Minibinder changes against a staphylococcal alpha-glucosyltransferase N-terminal domain

This site posed a mixed chemical problem: a strand backbone able to form hydrogen bonds ran between hydrophobic side chains and positively charged arginines, and each called for a different kind of partner. The target was an alpha-glucosyltransferase N-terminal domain-containing protein from Staphylococcus, possibly represented here by just one domain.

Target sequence: MLFTITSTLPEVHGGRTKSLLSRIKFLENKLDYKHTILTTNYNPNYPKIEERFIDRGIMNETCKHINIYEWISKGLCYHFPKSSFKKSPKYRKTKIDIKGYRYEIKESTPQIVRYYKDDQYVRYRNFEDIDNGILKFEDFMVPGVKHKIERWEYNEWGYLHKKVVFSKKRNKRLLESFYNSEGNVYCERYFSD

Starting binder, a 63-residue minibinder: MRKFKTNDIVLPNGEKYRAKGILIDEDDDDKIIEFKVEPSSSSSSSNFDANLILAALAFLSSF

A model of the two together, with the target as the first chain:
Amino acid sequence: MLFTITSTLPEVHGGRTKSLLSRIKFLENKLDYKHTILTTNYNPNYPKIEERFIDRGIMNETCKHINIYEWISKGLCYHFPKSSFKKSPKYRKTKIDIKGYRYEIKESTPQIVRYYKDDQYVRYRNFEDIDNGILKFEDFMVPGVKHKIERWEYNEWGYLHKKVVFSKKRNKRLLESFYNSEGNVYCERYFSD
Amino acid sequence: MRKFKTNDIVLPNGEKYRAKGILIDEDDDDKIIEFKVEPSSSSSSSNFDANLILAALAFLSSF
Repeated sequence: MLFTITSTLPEVHGGRTKSLLSRIKFLENKLDYKHTILTTNYNPNYPKIEERFIDRGIMNETCKHINIYEWISKGLCYHFPKSSFKKSPKYRKTKIDIKGYRYEIKESTPQIVRYYKDDQYVRYRNFEDIDNGILKFEDFMVPGVKHKIERWEYNEWGYLHKKVVFSKKRNKRLLESFYNSEGNVYCERYFSD
Repeated sequence: MRKFKTNDIVLPNGEKYRAKGILIDEDDDDKIIEFKVEPSSSSSSSNFDANLILAALAFLSSF
């Protein structure tokens, strides 16, 4: 069994990824080495990317791809939430209006909504599709200060997949918490100053 | 010459693996490493694939 570790395996790629995939296919076809690719980045599109690489003949069906986030989550982070699950995640579809908040809409690119409570800026929403209420991410602010304290990110599978905690002093990331399609934390990343 | 390494890896469950590999390519933000991982003692573990992945990740840290 041969392994190749790389941080990314992008669908749209240059010569570096092309050369890697050609090498793997050569080793499998010519030398009969079973091969597993390990990727270390978060990418919710990996199931589609693998299917497309196989369909295009860039990758053999026998080649395995394992992503660390998929593996740690036991496959629960890269699919739509199922009705058979006992627990539901936080979905990205939302109403713009939040009771008790005044809001201001900017419908340019990006599509955003800013929220105020007691005339203090407290929440920011970035929309993929504002007309349908499809969130991309949200930021939560210390009231009356520019510092965001938390970000909630939503994935294309339609659920909250990551929360980020920020330092109040330097606006740097301190912690990332990753959520599966059941709404459970399965992985945390800690950052040092 | 490409950088080659051989490491002995002991997992928390006491299982031992030997990894041999090379750095194929390096970018500012990324390394591409090709390697083999083999048990260095007889193994009948039902978690063999998971142990291979853990040993592979431990080997990556040596680069």

All structures and binding outcomes came from a computational prediction of each variant's interface, and none was measured. The starting binder paired its third strand with the target strand at Phe3 and Ile5, and laid its helix near target Ile66, Ile68 and Trp71. Every change was made in the binder, and each variant was compared with the working design, the best one up to that point.

1. p.Arg2Tyr/p.Asp30Leu. Binder Arg2, in a loop, lay near the like charge of target Arg23. Asp30, on the third strand, hydrogen-bonded to target Thr6 and Ser7 and formed a salt bridge with target Arg16. The variant was predicted to bind worse and was dropped. Its placement on the target was uncertain. Leucine has neither charge nor hydrogen-bonding groups in its side chain, which may have cost more than any relief of repulsion at position 2.

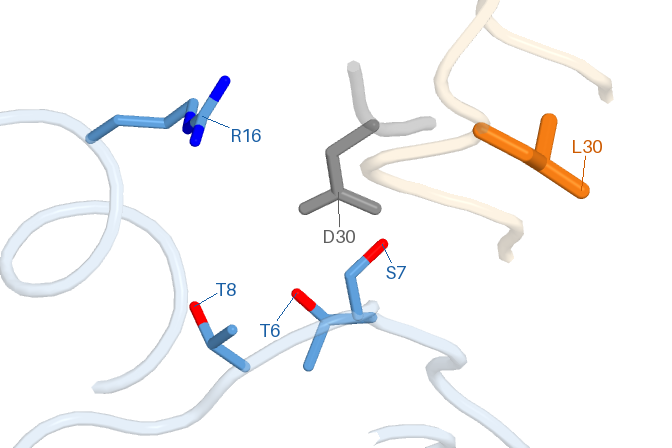
Close-up of p.Asp30Leu, with the old side chain in gray, the new one in orange, and target Thr6, Ser7, Thr8 and Arg16 in blue. In every panel, a dashed line is a polar contact in that particular model; some don't hold up in repeat predictions, and the text doesn't count them.

2. p.Asp25Trp/p.Phe35Asp. Asp25, on the binder's second strand, formed a salt bridge with target Arg16. Phe35, on the third, shared backbone hydrogen bonds with target Phe3 and rested against both it and target Ile5. Predicted affinity was lower, and the starting design stayed. No reliable binding geometry emerged. Removing an acid from beside an arginine and putting one against hydrophobic side chains were both plausible causes.

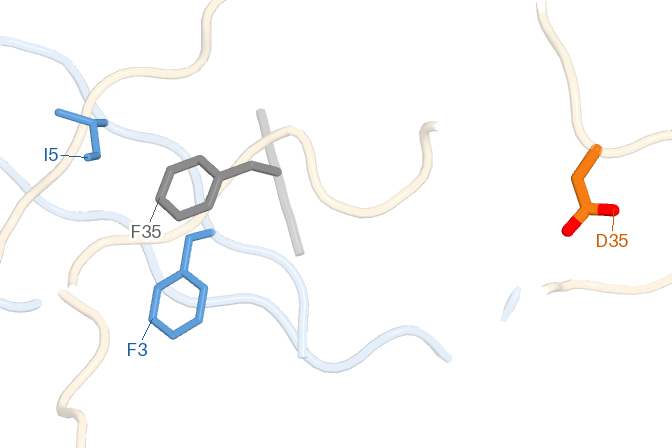
The p.Phe35Asp change beside target Phe3 and Ile5, with the variant overlaid on the earlier design's pose.

3. p.Lys36Val/p.Leu60Phe. Binder Lys36, on the third strand, lay against target Leu2, and Leu60, in the helix, against target Ile5. Predicted binding was essentially unchanged, so neither change was kept. Both new residues retained those partners, and binder Glu34 also came against target Leu2. The lysine had probably been contributing through its carbon chain, a role valine could fill.

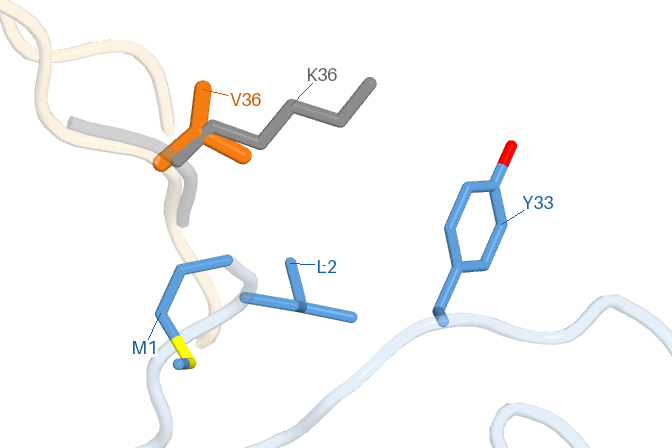
The p.Lys36Val change with target Met1, Leu2 and Tyr33.

4. p.Ala50Val/p.Leu57Val. In the binder helix, Ala50 grazed target Trp71 and Leu57 contacted target Ile68. The variant was about as likely to bind, by the model, and was not adopted. Its position on the target could not be settled, however, so this was weak evidence that either valine fitted.

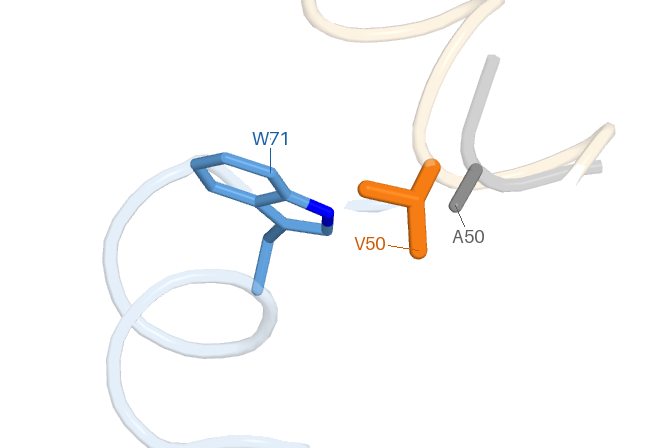
The p.Ala50Val change next to target Trp71.

5. p.Ala50Gly/p.Ile53Val. Binder Ala50 made only glancing contact with target Trp71, while Ile53, a helical turn away, sat against target Ile66 and Trp71. Predicted affinity held about level, and the working design remained. Gly50 still brushed the tryptophan and Val53 kept both partners, suggesting that a slightly smaller branched hydrophobe sufficed there.

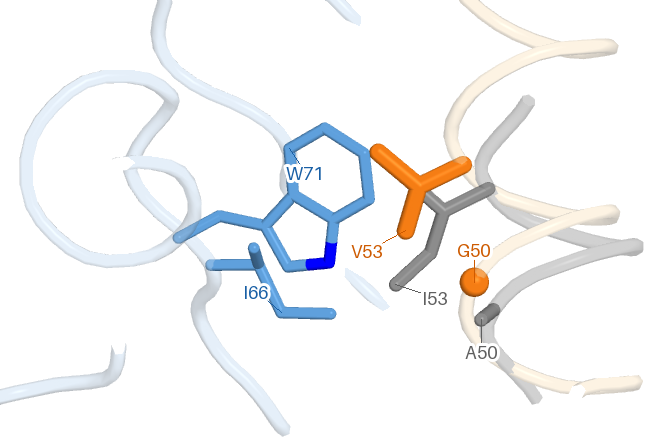
The p.Ile53Val and p.Ala50Gly changes with target Ile66 and Trp71.

6. p.Lys31Glu/p.Ile32Glu. On the binder's third strand, Lys31 lightly touched target Ile5, Thr6 and Arg16, and Ile32 lay against target Arg16 and Leu20. The pair was expected to reduce affinity and was discarded. The model found no dependable arrangement for the complex. Although acids can complement arginine, a charge at position 32 may have been a poor neighbor for the target's leucine.

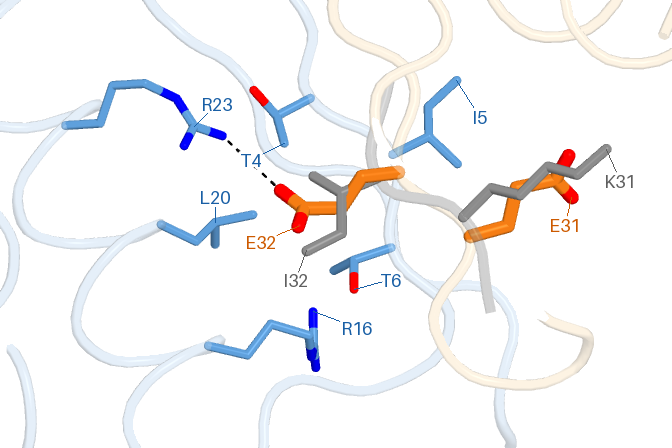
The p.Ile32Glu and p.Lys31Glu changes among target Thr4, Ile5, Thr6, Arg16, Leu20 and Arg23.

7. p.Val37Trp/p.Ile53Thr. Binder Val37, on the third strand, contacted target Phe3, and Ile53 contacted target Ile66 and Trp71. This variant was less likely to bind, by the model, and was set aside. Its contacts could not be read with confidence. Threonine resembles the valine tolerated in variant 5 but brings a hydroxyl to a hydrophobic patch; alternatively, tryptophan may have been too bulky at position 37.

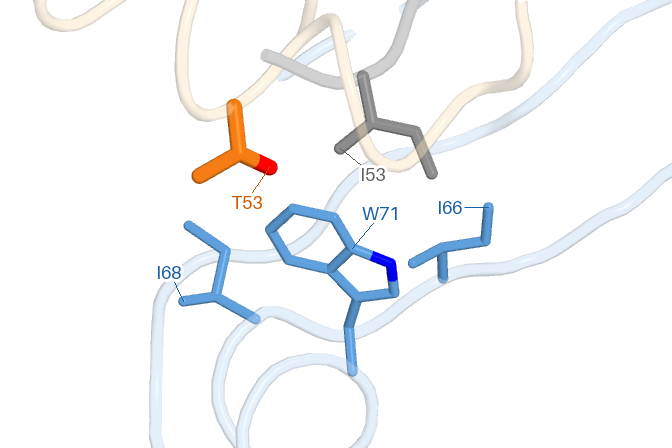
The p.Ile53Thr change near target Ile66, Ile68 and Trp71, with the variant superposed on the earlier design's pose.

8. p.Phe48Leu/p.Leu52Val. In the binder helix, Phe48 had no consistent target partner, and Leu52 rested on target Phe3. Together the changes were predicted to strengthen binding, and the variant became the working design. Leu48 still made no steady contact and Val52 still met target Phe3, so the contacts did not explain the gain.

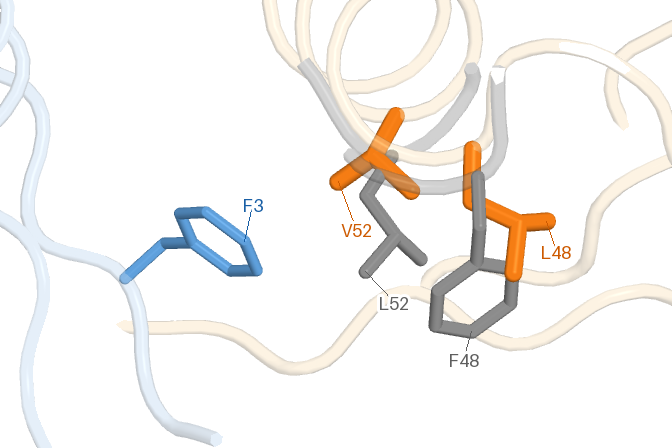
The p.Leu52Val and p.Phe48Leu changes with target Phe3.

9. p.Glu34Asp/p.Ala56Gly. Glu34, on the binder's third strand, formed a salt bridge with target Arg23, and Ala56, in the helix, skimmed target Ile5 and Leu38. Predicted affinity was far lower, and the variant 8 design stayed. The binder could no longer be placed reliably. Aspartate is one carbon shorter than glutamate and may have fallen short of the arginine, though this variant could not separate that from the glycine's effect.

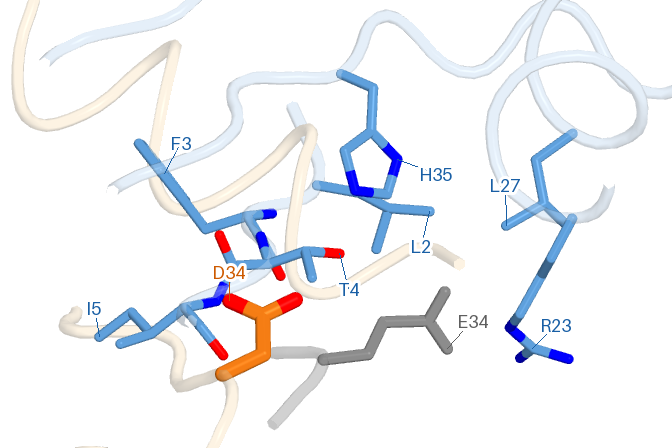
The p.Glu34Asp change with target Leu2, Phe3, Thr4, Ile5, Arg23, Leu27 and His35, the variant being laid over the earlier design's pose.

10. p.Asp30Gln/p.Ile32Tyr. Binder Asp30 hydrogen-bonded to target Ser7 and paired its charge with target Arg16, while Ile32 contacted target Arg16 and Leu20. The changes were predicted to weaken binding and were not retained. The modelled pose was unreliable. Glutamine is longer than aspartate and neutral, and tyrosine is much larger than isoleucine, so either could have disturbed this end of the strand.

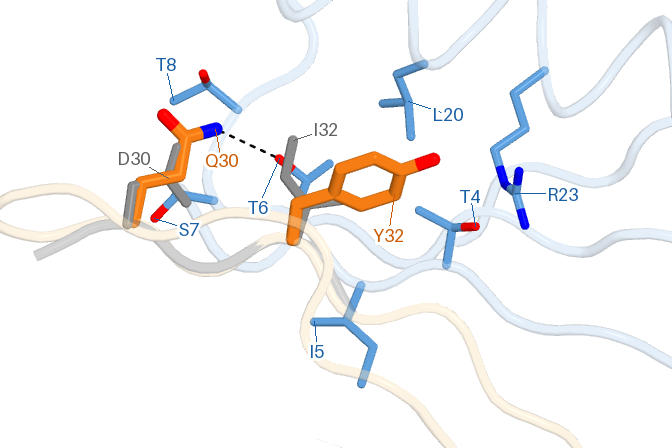
The p.Asp30Gln and p.Ile32Tyr changes amid target Thr4, Ile5, Thr6, Ser7, Thr8, Leu20 and Arg23.

11. p.Asp49Glu/p.Asn51Gly. Neither of these binder helix residues had a lasting contact with the target. The variant was predicted to bind far better and became the working design. Glu49 lay against target Ile66 and Trp71 and hydrogen-bonded to the tryptophan, while Gly51 had no steady partner. Binder Ile33, Phe35 and Ile53 gained contacts with target Ile5, Leu38 and Ile68, respectively, and binder Leu54 left target Trp71. Glutamate's extra carbon probably supplied both packing surface and the reach to accept a bond from the indole NH, although the glycine may also have helped.

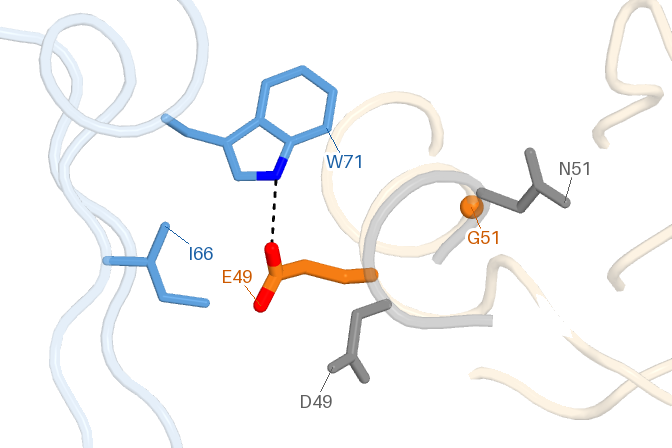
The p.Asp49Glu and p.Asn51Gly changes with target Ile66 and Trp71.

12. p.Asn7Ile/p.Ala56Gly. Asn7, on the binder's first strand, had no regular target contact, and Ala56 by now sat against target Ile5. This combination was expected to enhance affinity, and both changes were carried forward. Ile7 had no steady partner either, and Gly56 only grazed target Ile5. Binder Lys31 gained a backbone hydrogen bond to target Thr6, while Asp30 lost its packing and salt bridge with target Arg16, and Ile33 its packing on target Ile5. These shifts offered no clear explanation. The result did make Asp34 the likelier cause in variant 9, albeit in a different background.

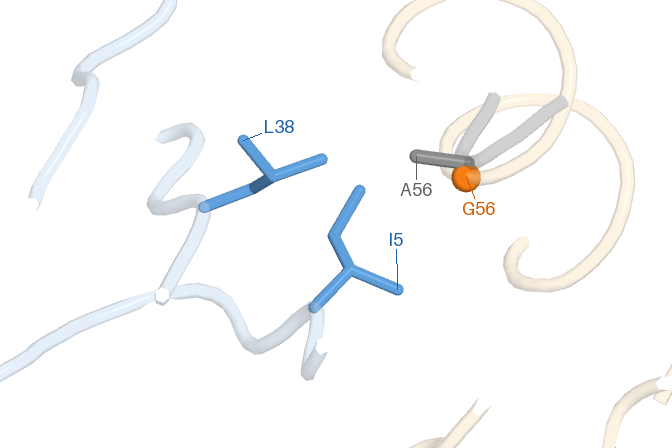
The p.Ala56Gly change beside target Ile5 and Leu38.

13. p.Asp27Tyr/p.Ile53Tyr. Asp27, on the binder's second strand, lay against target Arg16 in a salt bridge, and Ile53 rested on target Trp71. The variant was much less likely to bind, by the model, and was dropped. Tyr27 only brushed the arginine, and Tyr53 made no consistent contact. The hydrogen bonds from binder Asp30 to target Thr6 and from binder Glu49 to target Trp71 also disappeared. Lost charge pairing and a ring too large for position 53 may both have contributed.

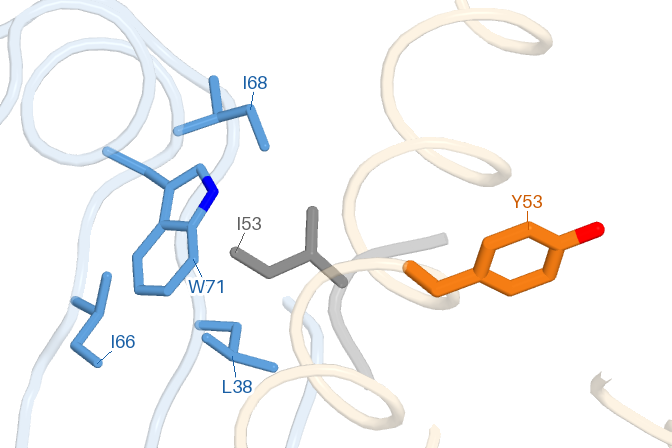
The p.Ile53Tyr change with target Leu38, Ile66, Ile68 and Trp71.

14. p.Phe35Ala/p.Leu57Val. Binder Phe35 contacted target Phe3, Ile5 and Leu38, and Leu57 lightly touched target Ile5, Thr40 and Ile68. A large reduction in affinity was expected, and the working design was unchanged. Ala35 kept the backbone pairing with target Phe3 but lost the side-chain packing, and Val57 grazed only target Ile68. Binder Asp30 regained its salt bridge, but Lys31 and Glu49 lost their hydrogen bonds to target Thr6 and Trp71. Removing the ring probably left a hydrophobic gap, which the shorter valine may have widened.

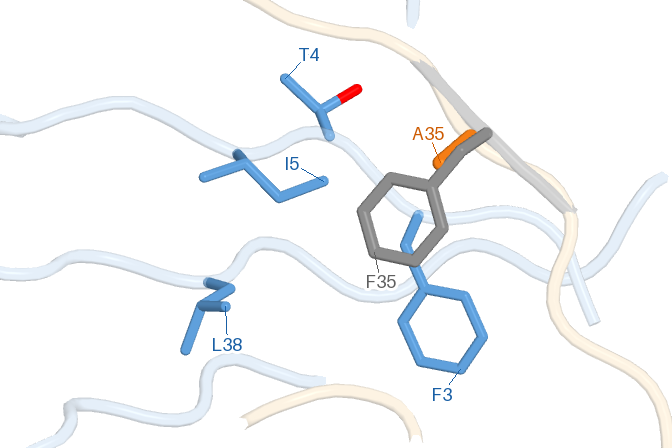
The p.Phe35Ala change with target Phe3, Thr4, Ile5 and Leu38.

15. p.Glu49Asp/p.Val52Leu. Both changes restored starting residues. Binder Glu49 contacted target Ile66 and hydrogen-bonded to target Trp71, and Val52 lay on target Phe3. The pair was predicted to weaken binding sharply and was discarded. Asp49 scarcely reached the tryptophan, whereas Leu52 kept its partner and binder Leu57 gained packing on target Ile68. Alongside variant 11, this pointed to side-chain length at position 49, without excluding an effect at 52.

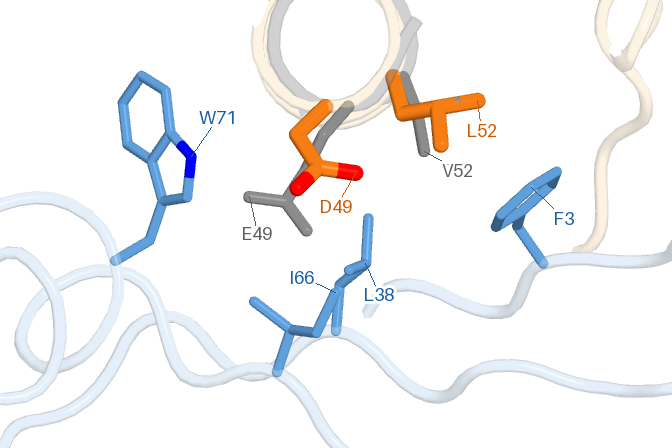
The p.Glu49Asp and p.Val52Leu changes with target Phe3, Leu38, Ile66 and Trp71.

16. p.Phe35Ala/p.Lys36Trp. Binder Phe35 sat among target Phe3, Ile5 and Leu38, and Lys36 lay against target Leu2. Predicted affinity was lower, and the variant was not kept. Ala35 retained only target Phe3, while Trp36 covered target Met1 and Leu2. Binder Val37 gained backbone pairing with target Met1 and Asp30 recovered its salt bridge, but Lys31 lost its bond to target Thr6 and Glu49 came away from target Trp71. The added contacts may have partly offset the missing ring, since the predicted loss was smaller than in variant 14, though Leu57 was also intact here.

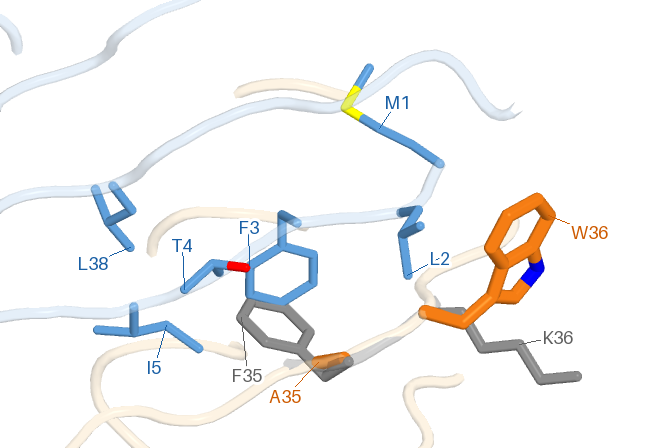
The p.Phe35Ala and p.Lys36Trp changes with target Met1, Leu2, Phe3, Thr4, Ile5 and Leu38.

The best design overall was variant 12, which carried p.Asn7Ile/p.Phe48Leu/p.Asp49Glu/p.Asn51Gly/p.Leu52Val/p.Ala56Gly. It was predicted to bind far better than the start, with a confidently modelled interface.

Final binder: MRKFKTIDIVLPNGEKYRAKGILIDEDDDDKIIEFKVEPSSSSSSSNLEAGVILAGLAFLSSF

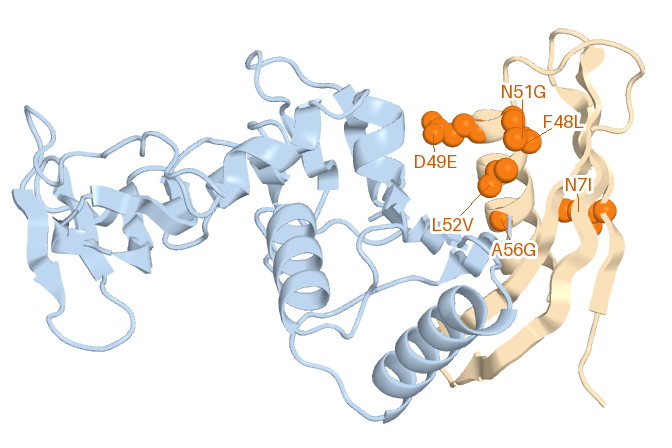
The whole final complex, with the target in pale blue, the binder in pale orange, and side chains that differ from the start as orange spheres.

The predictions favored a binder strand paired with target Phe3 and Ile5, with binder Phe35 filling the space among those residues and target Leu38. On the charged side, they favored acids at binder positions 25 and 27 for target Arg16, Asp30 for target Thr6 and Ser7, a glutamate at 34 long enough for target Arg23, and hydrophobic Ile32 beside target Leu20. In the helix, they favored Glu49 reaching target Trp71, with compact hydrophobes at 52 and 53. Binder positions 36 and 60 appeared more permissive.

Because changes came in pairs, the cautions were inferences. The predictions argued against removing the acids near target Arg16, shortening either interface glutamate, and putting a small or charged residue at binder position 35. They also disfavored charge or a large ring at 32, a hydroxyl-bearing side chain at 53, and tryptophan at 37.